Substitutions in a minibinder against a Patescibacteria peptidase A2 domain-containing protein

The target was a peptidase A2 domain-containing protein from the Patescibacteria group, possibly a single domain of it: MPVTFPFKKEKSAIFGVIQRPIAEVLFQHTEKDLWQPITMLVDTGADYTLLPKFLASVLGVKLVKEVRVIVTKGVGGQSRVFLLKKAVRVKIGDFTRQIPVGFLDNNFIPPLLGRQAFLETFKVTFDRFTVTFE

The starting binder was: SADDAVERLLAALREADRRGTLGERDAEYLAILREAARLAKPDEEQAIAYKVANLAKMYSGAPLMRRIAERAGGDPGNFTFEDLREFVREHQ

Modelled complex:
Amino acid sequence: MPVTFPFKKEKSAIFGVIQRPIAEVLFQHTEKDLWQPITMLVDTGADYTLLPKFLASVLGVKLVKEVRVIVTKGVGGQSRVFLLKKAVRVKIGDFTRQIPVGFLDNNFIPPLLGRQAFLETFKVTFDRFTVTFE
Amino acid sequence: SADDAVERLLAALREADRRGTLGERDAEYLAILREAARLAKPDEEQAIAYKVANLAKMYSGAPLMRRIAERAGGDPGNFTFEDLREFVREHQ
């Protein structure tokens, strides 16, 4: 069953109103019988799904023994990524996947929905201001 | 703890939803939100705000929850802890 999301309108200081491709993805909580919905930016440029660090506690993930720490360099200095050792079960519409997930040591990025084990396993269609997964 | 307060909010919303009384318990939800805001430690503030906004989206049948969801613009990620504090202050 294909699932479609309209783009999300956001204010931009430069462009007035912009529209970003988003998807609502349910993440299985590590400790509770709970599917946590997270609104994510669909990001074909992201190798893997990347979440802001504060979502680790929301998902019940402990960022000590359950992760491998990767240090990356970019504009403005170094950033840490806490790459979860185990794949996370996620749902979009009626589809279920198990995907790698990293947590960026920065609370101010949007959740990014990446390619590994997720986008690359769908026909992803951007059509005007909608995105469809099938 | 602030997490315990959020759990109590979830339990109250679930029960009210099951009984068809979501719109009748805003004062109770507000009291729990105030407690969650008071108890949240600095390193958990954004997570608490996010959890509250998620519940608000899920249970927007309650008028108080609908107002939170509207402030978040339909995206829990847009709801900050400062938004939560301001909301509680405004509704006293």
């Amino acid at each position: 069953m294909p699932v479609t999301f309209p783009f999300k309108k956001e204010k931009s200081a430069i462009f007035g109103v912009i529209q970003r491709p988003i998807a609502e993805v349910l993440f299985q909580h590590t400790e509770k019988d709970l599917w946590q919905p997270i609104t994510m930016l669909v990001d074909t440029g992201a190798d893997y799904t990347l979440l802001p660090k504060f979502l680790a506690s929301v998902l019940g993930v402990k960022l000590v023994k359950e992760v491998r720490v990767i240090v990356t360099k970019g504009v403005g200095g170094q950033s840490r990524v806490f790459l979860l050792k185990k794949a996370v079960r996620v749902k979009i519409g009626d589809f279920t996947r198990q995907i790698p997930v990293g947590f960026l040591d920065n609370n101010f990025i949007p959740p990014l929905l990446g390619r590994q084990a997720f986008l690359e396993t769908f026909k992803v269609t951007f059509d005007r201001f909608t995105v469809t997964f099938e | 703890s602030a997490d315990d307060a959020v759990e109590r909010l979830l339990a109250a919303l679930r029960e009210a939803d099951r009984r068809g009384t979501l719109g009748e318990r805003d004062a109770e939800y507000l009291a729990i939100l105030r407690e969650a805001a008071r108890l949240a430690k600095p390193d958990e503030e954004q997570a608490i705000a996010y959890k509250v906004a998620n519940l608000a989206k899920m249970y927007s049948g309650a008028p108080l929850m609908r107002r939170i969801a509207e402030r978040a613009g339909g995206d829990p990620g847009n709801f900050t802890f400062e938004d939560l504090r301001e909301f509680v202050r405004e509704h006293q």

All structures and effects on binding here are computed predictions, plausible but unmeasured.

The first candidate carried Asn78→Gln in a binder loop, and it ended up with about the same predicted binding as its parent, the starting design. Asn78 had only grazed the target's Lys8, and the longer glutamine found no steady partner, so there seemed little to lose. The parent was kept.

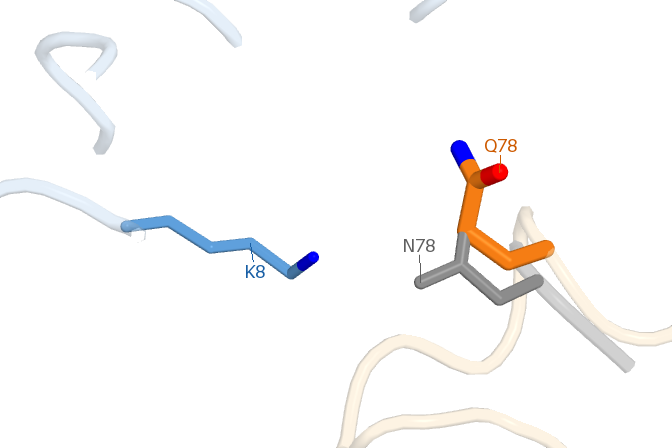
Asn78→Gln beside target Lys8, with the old side chain in gray, the new one in orange and target residues in blue. These views use one predicted model apiece and draw its polar contacts as dashes; the discussion ignores those that don't recur across predictions.

Looking at Ala47→Trp in the binder's third helix, the predicted verdict on binding was unfavorable. Alanine had lightly touched target Phe54, Ser57 and Val58, whereas the tryptophan variant could not be placed with confidence. The indole probably needed more room than this helical patch offered, and Ala47 stayed.

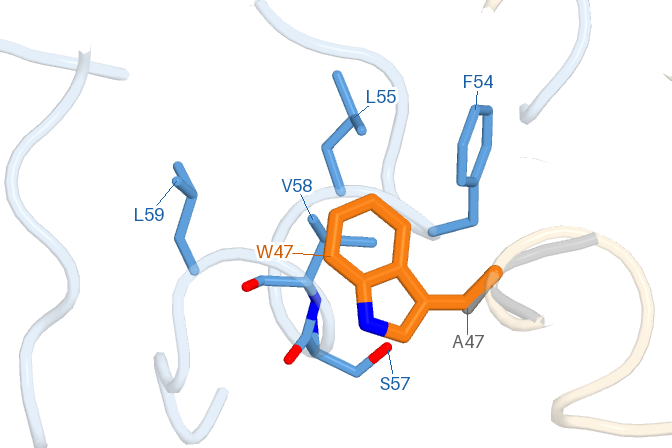
Ala47→Trp laid onto the parent's pose, with target Phe54, Leu55, Ser57, Val58 and Leu59.

Of the parent and a candidate combining Ala47→Val with Tyr50→Ile, the better predicted binder was the parent. Its Tyr50 lay against the target's hydrophobic Phe54, Leu55 and Val58, while the candidate had no reliable placement. Crowding by valine or loss of the aromatic ring could have been responsible, but the pairing did not separate them.

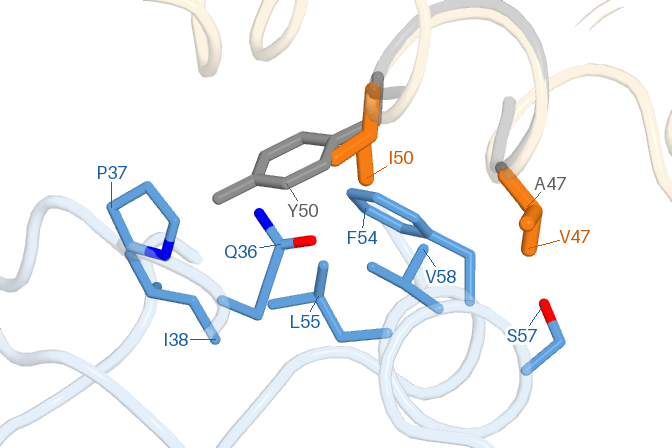
Ala47→Val and Tyr50→Ile laid onto the parent's pose, with target residues including Phe54, Leu55, Ser57 and Val58.

As for Lys51→Arg, also in the third helix, the binder was predicted to bind about as well as before. Arginine kept the contact with target Val58 but brought its positive charge near target Lys32. Elsewhere, binder Gln46 gained a contact with target Asn107, and binder Asp75 approached the like-charged target Glu10. These effects may have cancelled, and the parent stood.

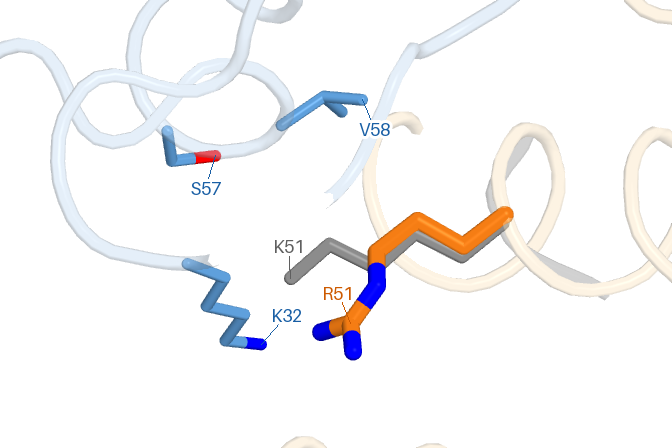
Lys51→Arg with target Lys32, Ser57 and Val58.

For Met58→Arg, farther along that helix, the computed verdict was favorable. Neither side chain touched the target consistently, so the contacts did not explain the gain. This candidate became the parent.

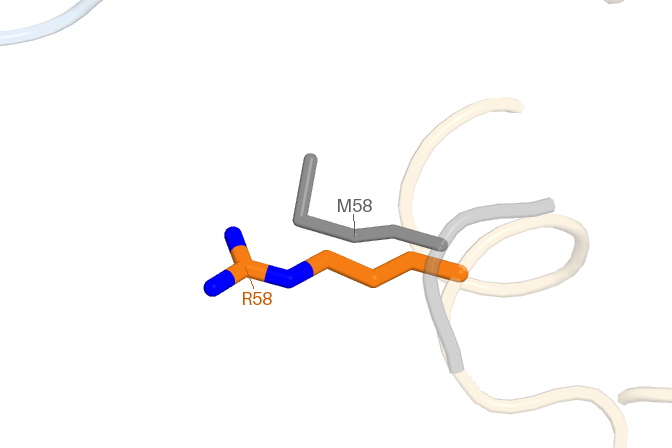
Met58→Arg, with no target residue close enough to be drawn.

Between this new parent and a Lys51→Phe candidate, the parent was expected to bind better. Lysine had rested against target Val58, whereas phenylalanine made no lasting contact. Although an aromatic ring might seem a good partner for valine, a long, flexible chain apparently reached it more easily.

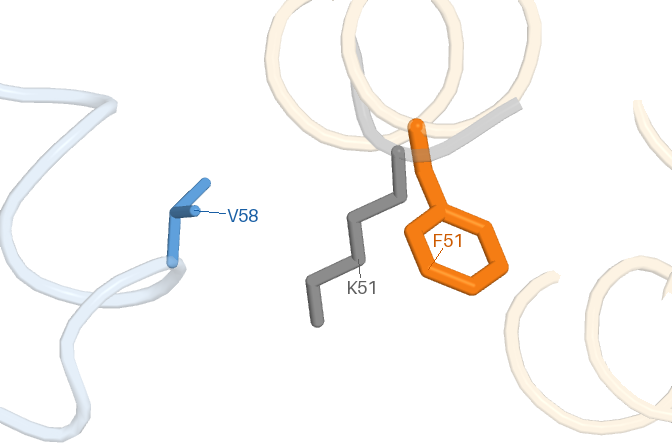
Lys51→Phe with target Val58.

With Asp75→Lys in the binder's loop, predicted binding ended up far worse. Aspartate had sat against target Lys8 and Thr39 and formed a salt bridge with the lysine. With the charge reversed, no trustworthy complex emerged, presumably because attraction had turned to repulsion.

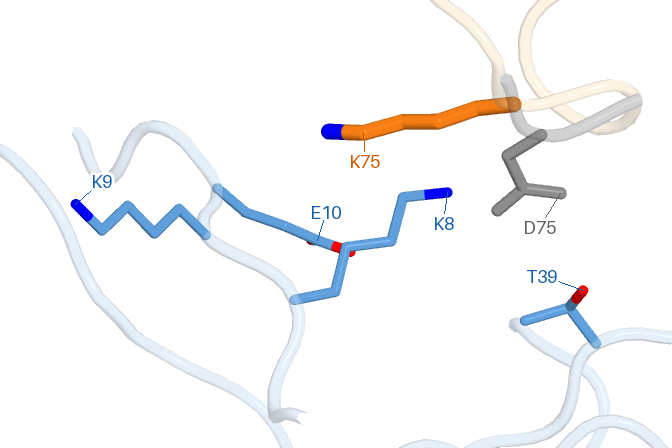
Asp75→Lys with target Lys8, Lys9, Glu10 and Thr39.

Looking at Ala47→Leu together with Asn78→Met, the modelled verdict was strongly unfavorable. Both original residues had made only glancing contacts, yet the candidate's position on the target became uncertain. Crowding at binder position 47 would fit the tryptophan and valine results, although a contribution from the methionine could not be excluded.

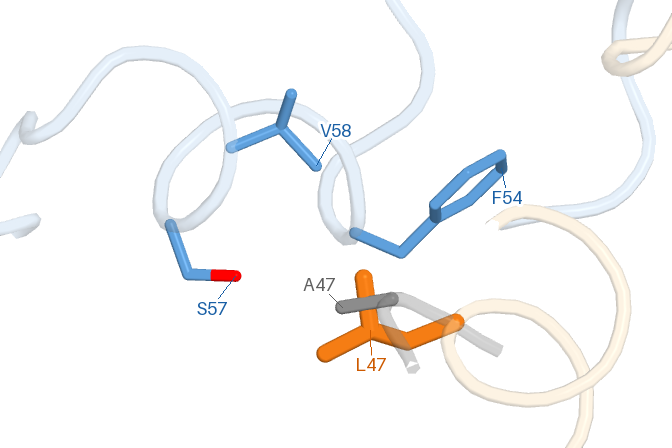
Ala47→Leu with target Phe54, Ser57 and Val58.

Of the parent and the Asp75→Gln candidate, the predictions preferred the parent. Glutamine still leaned on target Lys8, but the salt bridge and the contact with target Thr39 were gone. A neutral amide cannot pair charges with lysine, though neither does it repel it, which may be why the loss was milder than with Asp75→Lys.

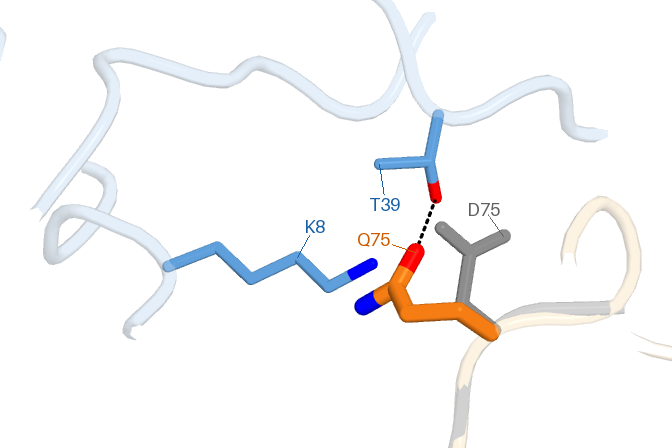
Asp75→Gln with target Lys8 and Thr39.

As for Lys57→Gly in the third helix, the binder was predicted to bind far worse. Lysine had formed a salt bridge with target Glu24, and without it the binder had no dependable placement. Glycine both removes the charge and tends to loosen a helix, so either effect could have mattered.

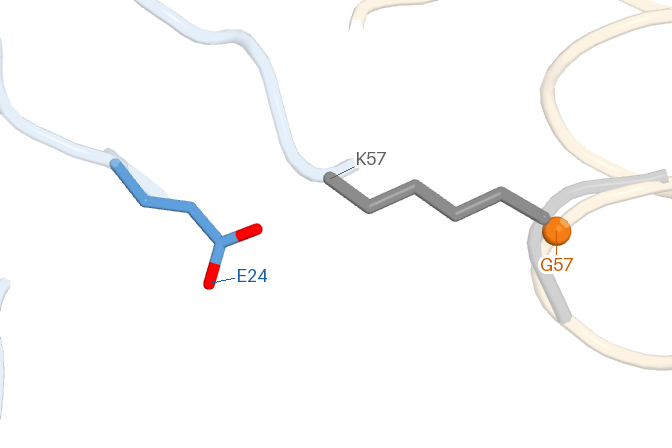
Lys57→Gly with target Glu24.

For Asn78→Ser, the predicted verdict was neutral, and the parent remained the Met58→Arg design. Serine brushed target Lys8 much as asparagine had. Together with the glutamine result, this suggested that the loop position tolerated different neutral polar side chains.

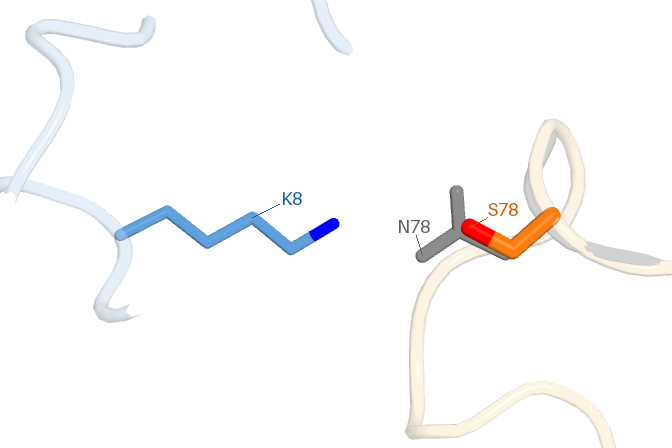
Asn78→Ser with target Lys8.

Between the parent and a candidate with Asn54→Val in the third helix, the better modelled binder was the parent. Asparagine had hydrogen-bonded to Gln36 on a target strand, and the valine variant could not be positioned reliably. Valine's side chain cannot make that bond, and its branched shape is also a modest fit for a helix.

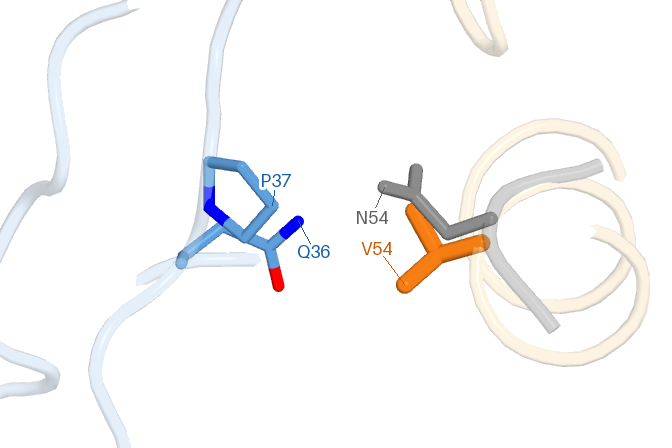
Asn54→Val with target Gln36 and Pro37.

With Asp75→Leu, the binder ended up with weaker predicted binding. Leucine preserved the contacts with target Lys8 and Thr39 but lost the salt bridge, and the hydrogen bond from binder Asn54 to target Gln36 also disappeared. Filling the space was apparently not enough without the negative charge, and Asp75 stayed.

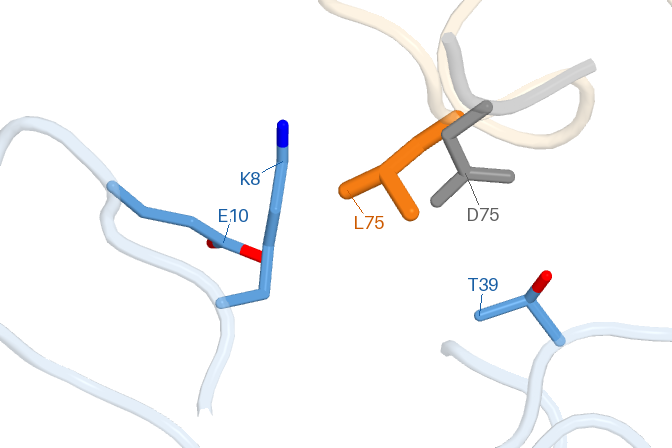
Asp75→Leu with target Lys8, Glu10 and Thr39.

Looking at Lys51→Arg combined with Asn54→Ser, the computed verdict was favorable, and both were carried forward. Arginine again lay against target Val58 and near the like-charged Lys32. Serine kept the hydrogen bond to target Gln36 with a shorter side chain, and binder Glu7 added close packing to its salt bridge with target Lys32. The neutral result for Lys51→Arg alone hinted at a role for serine, but that was on an earlier parent and serine was never tried alone, so the gain belonged to the pair.

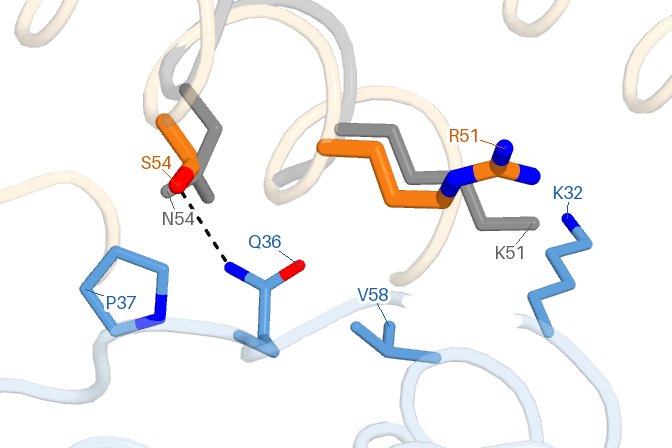
Lys51→Arg and Asn54→Ser with target Lys32, Gln36, Pro37 and Val58.

Of the updated parent and an Arg58→Gln candidate, neither was predicted to be the better binder. Glutamine settled against target Pro37, where arginine had had no regular partner, yet the added contact brought no evident benefit. A positive charge thus seemed unnecessary here, though Arg58 was retained.

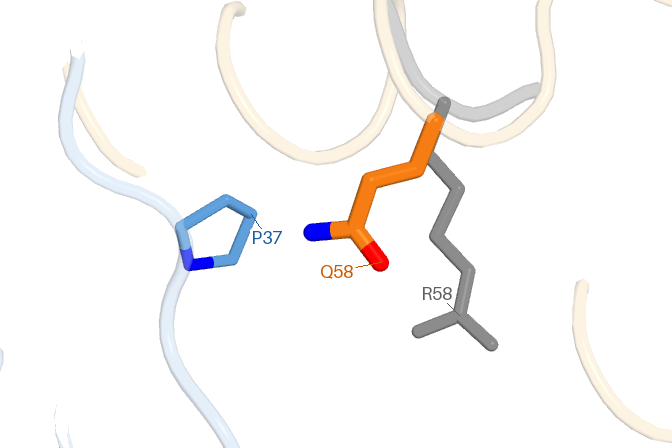
Arg58→Gln with target Pro37.

As for Tyr50→Ile on its own, predicted binding ended up far worse. Tyrosine had covered target Phe54, Leu55 and Val58, and with isoleucine the arrangement of the complex was uncertain. Hydrophobicity alone therefore seemed insufficient, probably because a short, branched side chain cannot span the patch as a broad ring does.

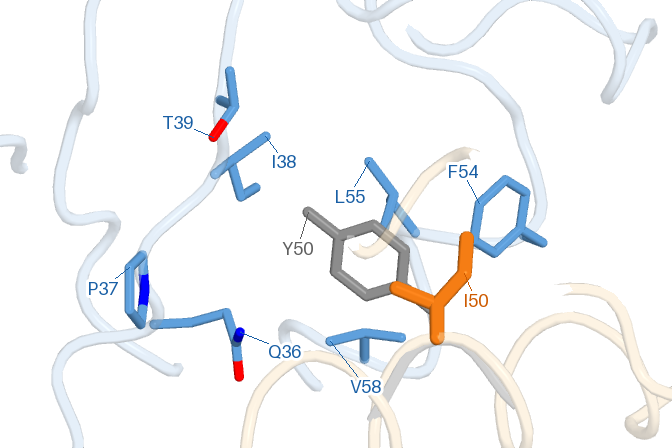
Tyr50→Ile laid onto the parent's pose, with target residues including Pro37, Phe54, Leu55 and Val58.

For Ser54→Leu, the modelled verdict was strongly unfavorable. Leucine traded the hydrogen bond to target Gln36 for contact with target Pro37. Binder Tyr50 gained a hydrogen bond to that proline's backbone, while binder Glu7 lost its packing against target Lys32. As with valine, the likely lesson was that this position needed a small polar group to partner the target's glutamine.

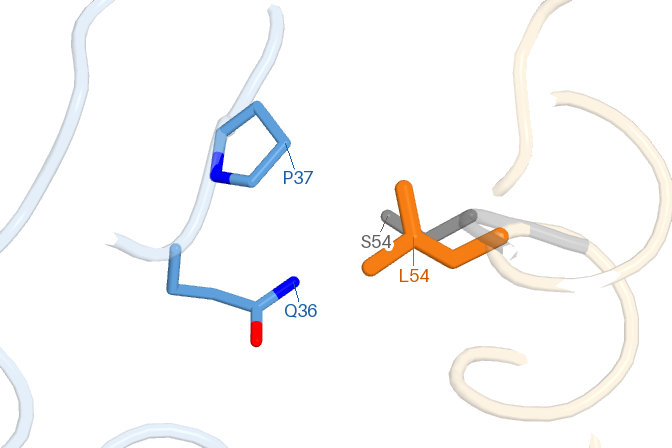
Ser54→Leu with target Gln36 and Pro37.

Between the parent and a candidate with Glu7→Asp in the first helix, the better predicted binder was the candidate, by a wide margin, and it was adopted. Aspartate kept both the packing and the salt bridge with target Lys32. Binder Arg14 gained a hydrogen bond to the backbone of target Asp33, while binder Tyr50 lost contact with target Val58. Being one methylene shorter, aspartate may have drawn the first helix closer to this target loop.

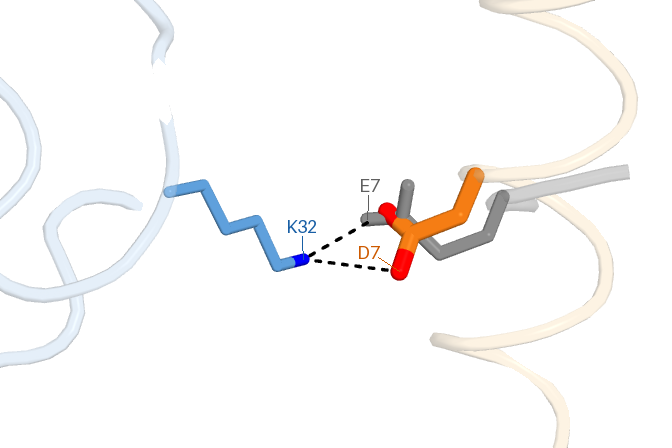
Glu7→Asp with target Lys32.

That candidate was the best overall, with a confidently modelled interface and far better predicted binding than the start. It carried Glu7→Asp, Lys51→Arg, Asn54→Ser and Met58→Arg: SADDAVDRLLAALREADRRGTLGERDAEYLAILREAARLAKPDEEQAIAYRVASLAKRYSGAPLMRRIAERAGGDPGNFTFEDLREFVREHQ

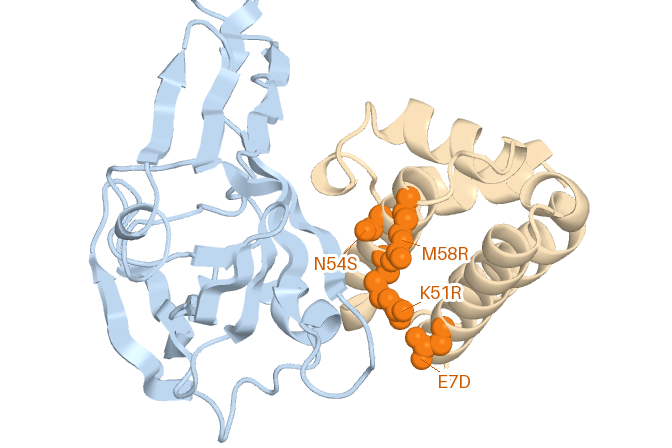
The final complex, with the target in pale blue, the binder in pale orange and the side chains that differ from the start as orange spheres.

Taken together, the predictions favored an aromatic contact supported by well-matched charges. In the binder's third helix, Tyr50 covered target Phe54 and Leu55, Gln46 met target Phe54 and Asn107, and a long, flexible lysine or arginine at position 51 reached target Val58. Binder position 47 did best as alanine, and position 54 as a small hydrogen-bonding partner for target Gln36, serine in the best design. Arginine or glutamine served at binder position 58, for reasons the contacts left open.

Among the charges, the predictions favored binder Lys57 opposite target Glu24, binder Asp75 opposite target Lys8, and the shorter acid, aspartate, at binder position 7 opposite target Lys32. In the final complex, binder Asp3 also paired with that lysine, and binder Arg14 held the neighboring target backbone. The changes to avoid, on these predictions, were added bulk at binder position 47, isoleucine for the ring at 50, phenylalanine at 51, hydrophobic side chains at 54, glycine at 57, and loss or reversal of the negative charge at 75.